Engineer: A phenylalanine sits on a helix at the binding site of our target, a DUF4296 domain-containing protein from the Bacteroidota/Chlorobiota group.

The target: MLRRLTQISLATSLAVSLALVGCSDGDVPDERLVATYADVILIRESMNDTLLVQHKVDSVLTAHSYVREDFEKDLRSMGTNPKLFKSFYDSVSVKLSLMRDTTSP

The starting minibinder, 94 residues long: SRAEELEKEKEDFKDLSIDNVDEDTDEYVEENGIDSSDEDALEAAKDLLKKSLKFFFDIYELSGIESQEDIDKLKSEAKDFFARIREIVLEELQ

Analyst: The structures and binding effects are all model predictions, so experiments might show something different.

Engineer: Weaker or stronger: the binder with asparagine in place of Phe55, on its second helix?

Analyst: Weaker, by prediction. Phe55 lies against the target's Tyr37, Leu75, Phe85 and Phe88, and with asparagine no reliable binding arrangement emerges. A small polar amide probably cannot cover that hydrophobic patch.

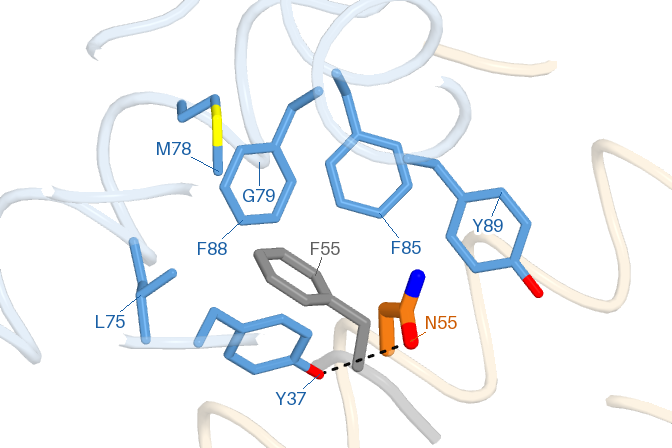
Asparagine (orange) in place of Phe55 (gray), with target residues including Tyr37, Leu75, Phe85 and Phe88 in blue. Only one of the repeated predictions is pictured each time, with dashes for its possible hydrogen bonds; the discussion ignores those that don't recur across predictions.

Engineer: Is the binder improved by asparagine in place of Ile59, one turn along?

Analyst: It appears not; predicted binding worsens. Ile59 rests on the target's Leu75 and Arg76, while the edited design cannot be placed with confidence. That leucine likely needs a nonpolar partner.

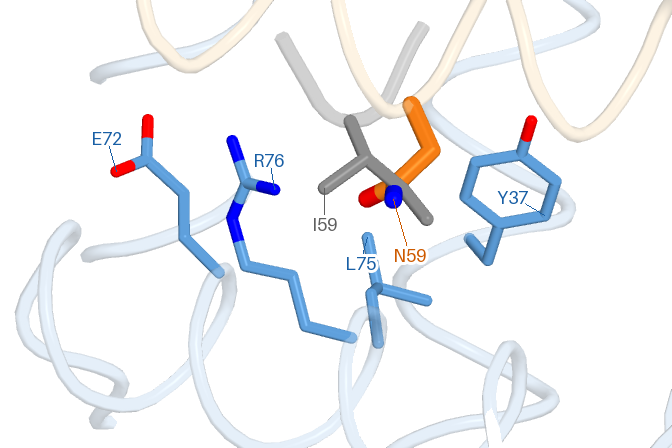
Asparagine in place of Ile59, with target Leu75 and Arg76.

Engineer: Is aspartate in place of Leu62, on the same helix, deleterious to binding?

Analyst: Yes, deleterious as modelled. Leu62 touches the target's Phe71 and makes a backbone hydrogen bond to its Arg68. Aspartate leaves the docking uncertain, perhaps because stripping water from a charge beside an aromatic ring is costly.

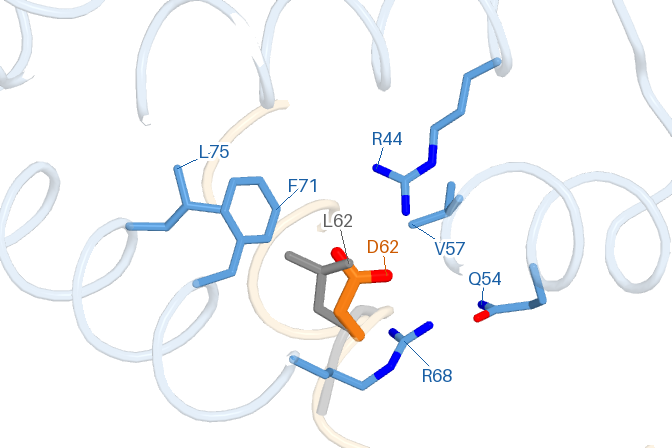
Aspartate in place of Leu62, overlaid on the earlier pose, with target Arg68 and Phe71.

Engineer: Does valine in place of Ile85, on the third helix, improve binding, or is it a liability?

Analyst: Neither; it's predicted to be neutral. Ile85 meets the target's Phe85, whereas the shorter valine only grazes its Pro82. The binder shifts and its Phe55 reaches target Met78, which may compensate. The starting design remains the current lead.

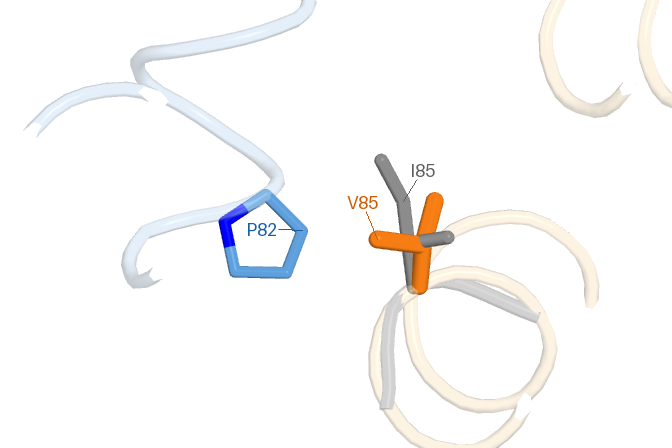
Valine in place of Ile85, with target Pro82 and the old binder overlaid on the new pose.

Engineer: Is binding weaker or stronger with glutamate in place of Ile59?

Analyst: It is expected to be weaker. The fit against target Leu75 and Arg76 gives way to an ill-defined complex. Glutamate could in principle pair with arginine, but that apparently does not replace nonpolar packing.

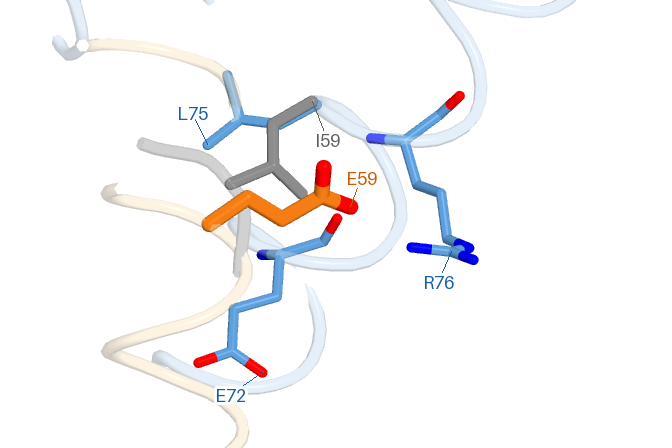
Glutamate in place of Ile59, with target Glu72, Leu75 and Arg76.

Engineer: Is the binder improved by tyrosine in place of Ile59, aspartate in place of Glu77 and proline in place of Ile88?

Analyst: It appears not; computed binding worsens. In the current lead, Ile59 covers target Leu75, while on the third helix Glu77 forms a salt bridge with target Arg76 and Ile88 touches target Pro82. This design has no dependable placement. Tyrosine may crowd and proline may disrupt the helix, but no edit can be singled out.

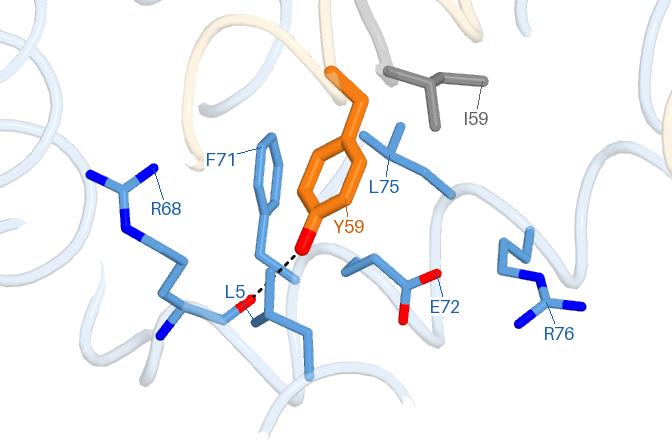
Tyrosine in place of Ile59, with target Phe71, Glu72, Leu75 and Arg76.

Engineer: Is it deleterious to put asparagine in place of Asp58 and aspartate in place of both Glu61 and Glu77?

Analyst: Yes, the prediction is deleterious. Binder Asp58 and Glu61 form salt bridges with target Arg44, Asp58 also hydrogen-bonds to target Tyr37, and Glu77 pairs with target Arg76. Removing a charge and shortening the other acids may undo this network, though the new complex is too uncertain to tell.

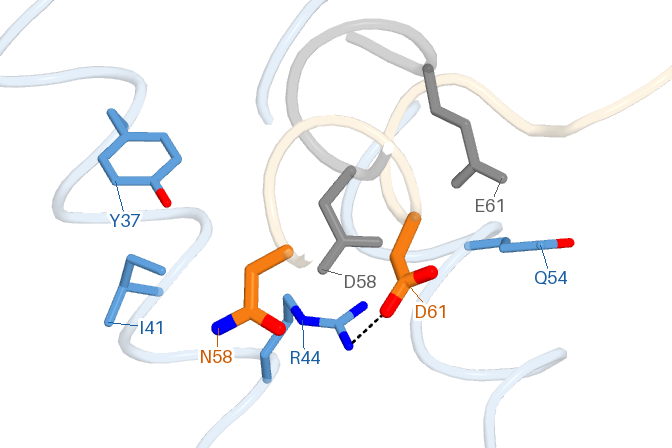
Asparagine in place of Asp58 and aspartate in place of Glu61, with target Tyr37 and Arg44.

Engineer: Do serine in place of Glu7, leucine in place of Lys51 and aspartate in place of Leu62 improve binding, or are they a liability?

Analyst: They're a predicted liability. Glu7, on the first helix, only brushes target Thr50, while Lys51 lies on target Tyr89 and Leu62 on target Phe71. No convincing complex follows the edits. The aspartate hurts alone, so it could suffice here.

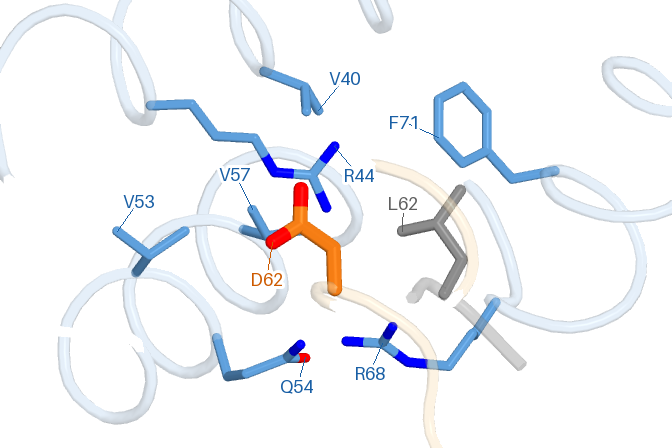
Aspartate in place of Leu62, overlaid on the earlier pose, with target Arg44, Arg68 and Phe71.

Engineer: Weaker or stronger: glutamate in place of Ile59, isoleucine in place of Leu62 and methionine in place of Ser63?

Analyst: Weaker, as computed. The original residues meet the target's Leu75, Phe71 and Glu72 respectively, the serine through a hydrogen bond; their replacements cannot be reliably located. Glutamate is unfavorable alone, so this says little about its companions.

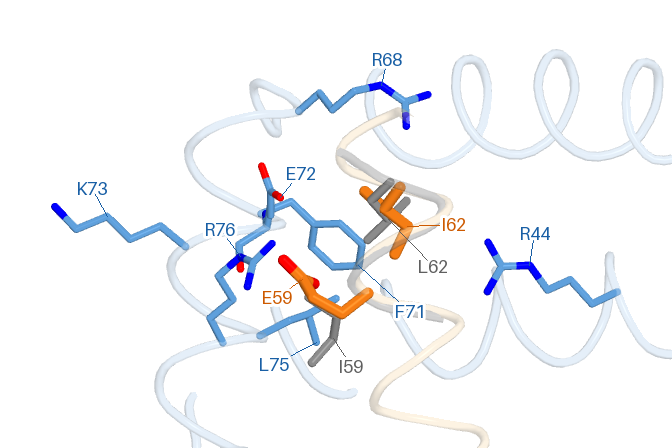
Isoleucine in place of Leu62 and glutamate in place of Ile59, overlaid on the earlier pose, with target Phe71 and Leu75.

Engineer: Is the binder improved by tyrosine in place of Ile88?

Analyst: It appears so, with a large predicted gain. Isoleucine touches target Pro82; tyrosine reaches Lys83 as well. The binder resettles, bringing its Phe81 onto the target's Asn81, Pro82 and Phe85. A broad ring plausibly suits proline and the hydrocarbon stem of lysine. This design becomes the current lead.

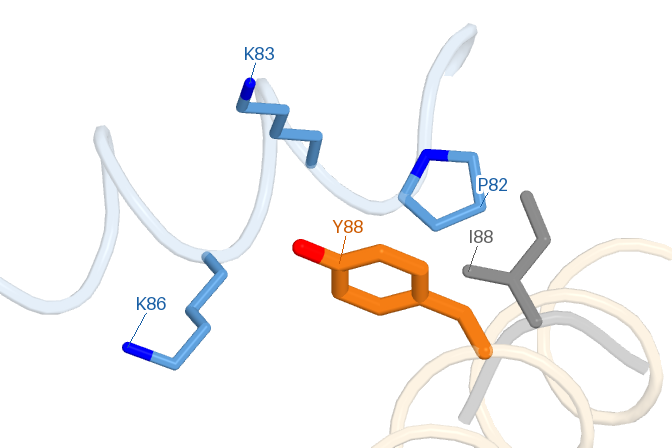
Tyrosine in place of Ile88, with target Pro82, Lys83 and Lys86.

Engineer: Are glutamate in place of Phe55, methionine in place of Phe57 and glutamine in place of Glu61 deleterious?

Analyst: Yes, severely so in the prediction. Glutamate touches target Phe85 and Tyr89 but abandons the rest of the patch that Phe55 covers. Methionine loses Phe57's contact with target Arg44, and glutamine loses the salt bridge to it. The binder shifts, and both hydrophobic and charged losses may contribute.

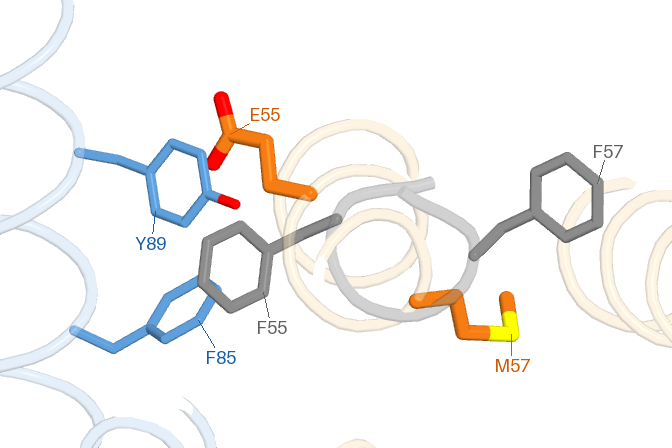
Glutamate in place of Phe55 and methionine in place of Phe57, with target Phe85 and Tyr89 and the old binder overlaid.

Engineer: Does glutamine in place of Tyr88 improve binding, or is it a liability?

Analyst: It's a liability, as modelled. Glutamine keeps target Pro82 but loses Lys83. The binder moves, gaining a hydrogen bond from its Ser63 to target Glu72 but losing the salt bridge from its Glu77 to target Arg76. Tyrosine's ring seems to matter more than its polarity.

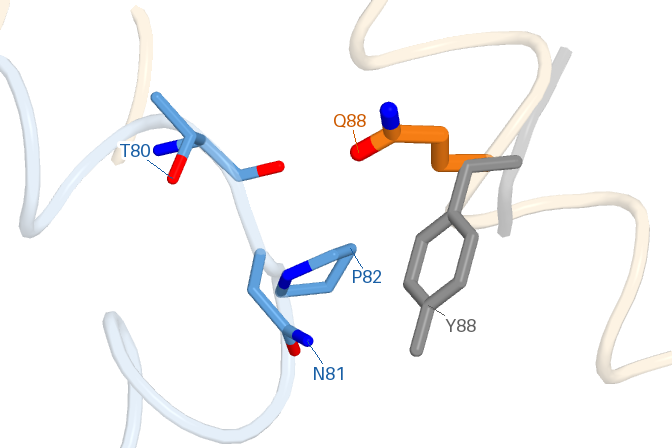
Glutamine in place of Tyr88, with target Asn81 and Pro82 and the old binder overlaid.

Engineer: Weaker or stronger: leucine in place of Phe56, serine in place of Glu77 and isoleucine in place of Phe81?

Analyst: Much weaker, by prediction. Binder Phe81 spans target Gly79 through Pro82, plus Phe85; in the shifted complex, isoleucine keeps only Gly79. Serine gives up the salt bridge to target Arg76, and position 56 makes only glancing contact either way. The lost Phe81 ring is a plausible cause, but is not isolated.

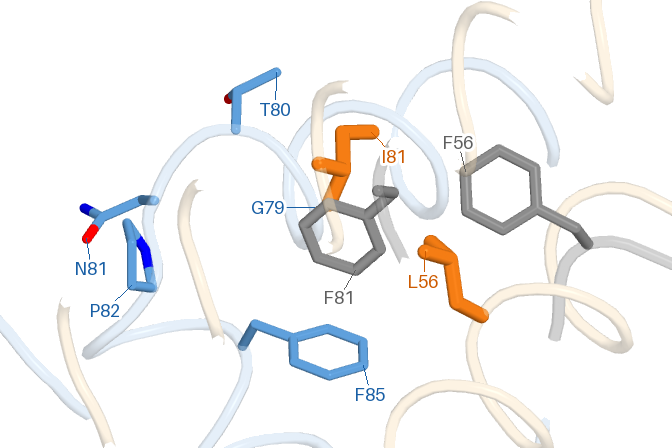
Isoleucine in place of Phe81 and leucine in place of Phe56, with target Gly79, Pro82 and Phe85.

Engineer: Is the current lead, carrying Tyr88, improved by asparagine in place of Phe55?

Analyst: It appears not; predicted binding worsens sharply. Here Phe55 covers the target's Tyr37, Leu75, Met78, Gly79, Phe85 and Phe88, and asparagine leaves no trustworthy docking. Binder Tyr88 apparently cannot make up for this anchor.

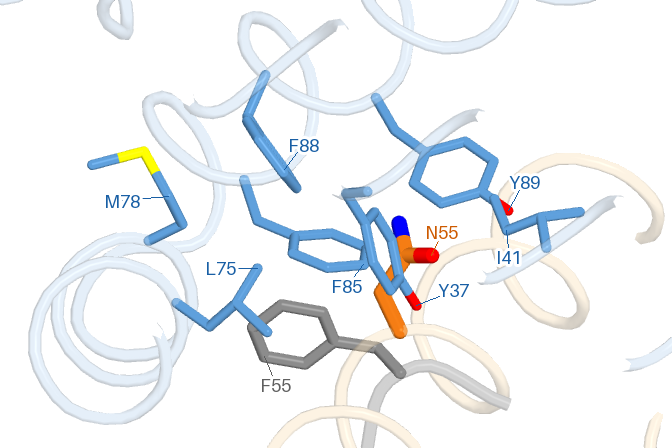
Asparagine in place of Phe55, overlaid on the earlier pose, with target Tyr37, Met78, Phe85 and Phe88.

Engineer: Is glutamine in place of Lys10, on the first helix, deleterious?

Analyst: No, it is computed to be neutral. Neither side chain holds on to the target, which probably explains it. Binder Ala3 picks up target Leu51 without evident benefit, and the edit is not kept.

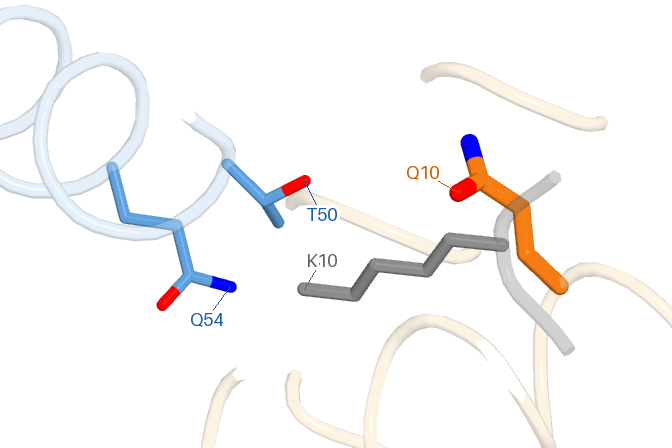
Glutamine in place of Lys10, with target Thr50 and Gln54.

Engineer: Do serine in place of Glu7, methionine in place of Leu48 and tryptophan in place of Ile85 improve binding, or are they a liability?

Analyst: They're a large predicted liability. Glu7 has no lasting contact, but Leu48 meets target Phe85 and Lys86, and Ile85 meets target Pro82 and Phe85. The edited binder finds no clear seat. Tryptophan may be too bulky, though its effect cannot be separated from the others.

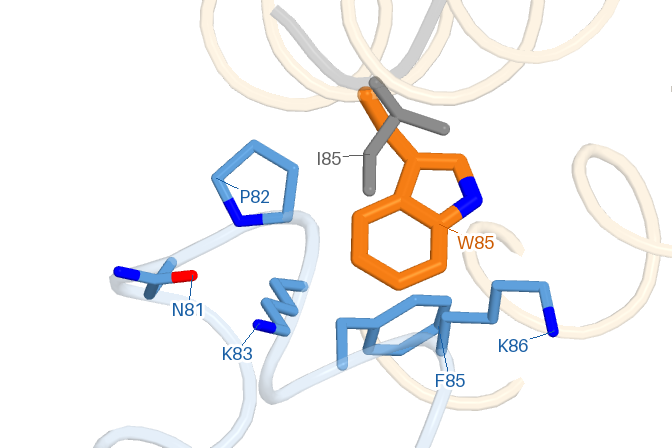
Tryptophan in place of Ile85, overlaid on the earlier pose, with target Pro82 and Phe85.

Engineer: Weaker or stronger: leucine in place of Ser52, valine in place of Ile59 and isoleucine in place of Leu62, all on the second helix?

Analyst: Much stronger, by prediction, and this becomes the current lead. Where serine touches target Phe85, leucine adds Lys86 and Tyr89. Valine keeps target Leu75 and trades Arg76 for Tyr37. Isoleucine keeps target Phe71 and adds Tyr37, Arg44 and Leu75, giving up the backbone bond to Arg68.

As the binder shifts, its Phe55 gains target Val92 but leaves Leu75, its Phe56 meets target Phe85, and its Tyr60 meets target Arg76. Broader nonpolar coverage probably outweighs losses such as binder Asp58's hydrogen bond, but the credit belongs to the edits together.

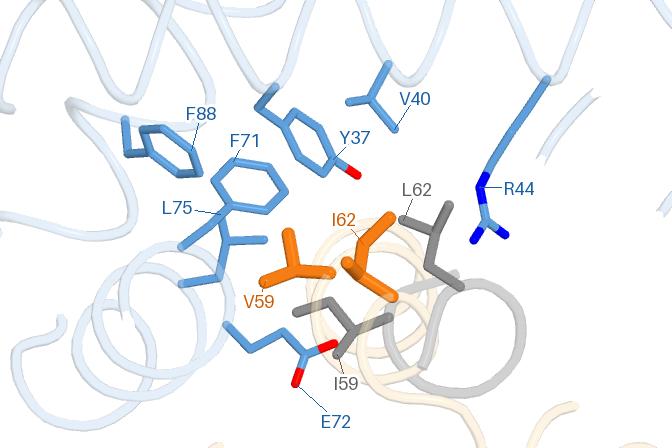
Isoleucine in place of Leu62 and valine in place of Ile59, with target Tyr37, Phe71 and Leu75 and the old binder overlaid.

Engineer: Which design is best overall?

Analyst: That one, predicted to bind far better than the start. It carries Leu52, Val59, Ile62 and Tyr88: SRAEELEKEKEDFKDLSIDNVDEDTDEYVEENGIDSSDEDALEAAKDLLKKLLKFFFDVYEISGIESQEDIDKLKSEAKDFFARIREYVLEELQ

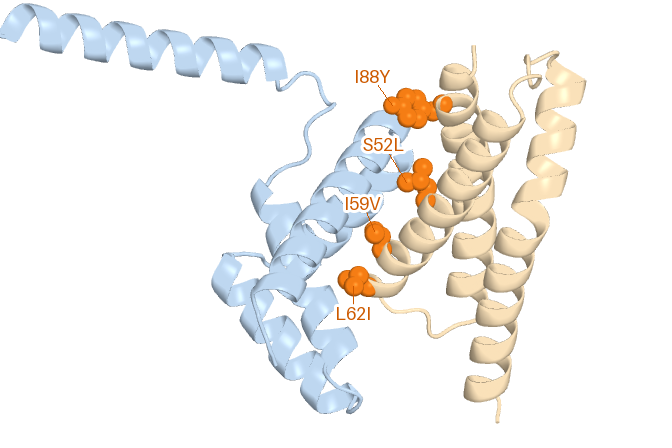
The final complex, with the target pale blue, the binder pale orange and side chains that differ from the start as orange spheres.

Engineer: What does this target want from a binder?

Analyst: The predictions favor a hydrophobic stripe on the binder's second helix: aromatic Phe55 against target Tyr37, Phe85 and Phe88, leucine at 52 against target Phe85 and Tyr89, and branched aliphatic residues at 59 and 62 around target Leu75. On the third helix they favor rings, with Tyr88 over target Pro82 and Lys83 and, less certainly, Phe81 by target Gly79 and Phe85.

They disfavor polar or charged replacements at binder positions 55, 59 and 62, and glutamine at 88. Proline at 88 and tryptophan at 85 are suspect, though seen only alongside other edits. The starting salt bridges are absent from the best design, so well-fitted nonpolar packing appears to carry this interface.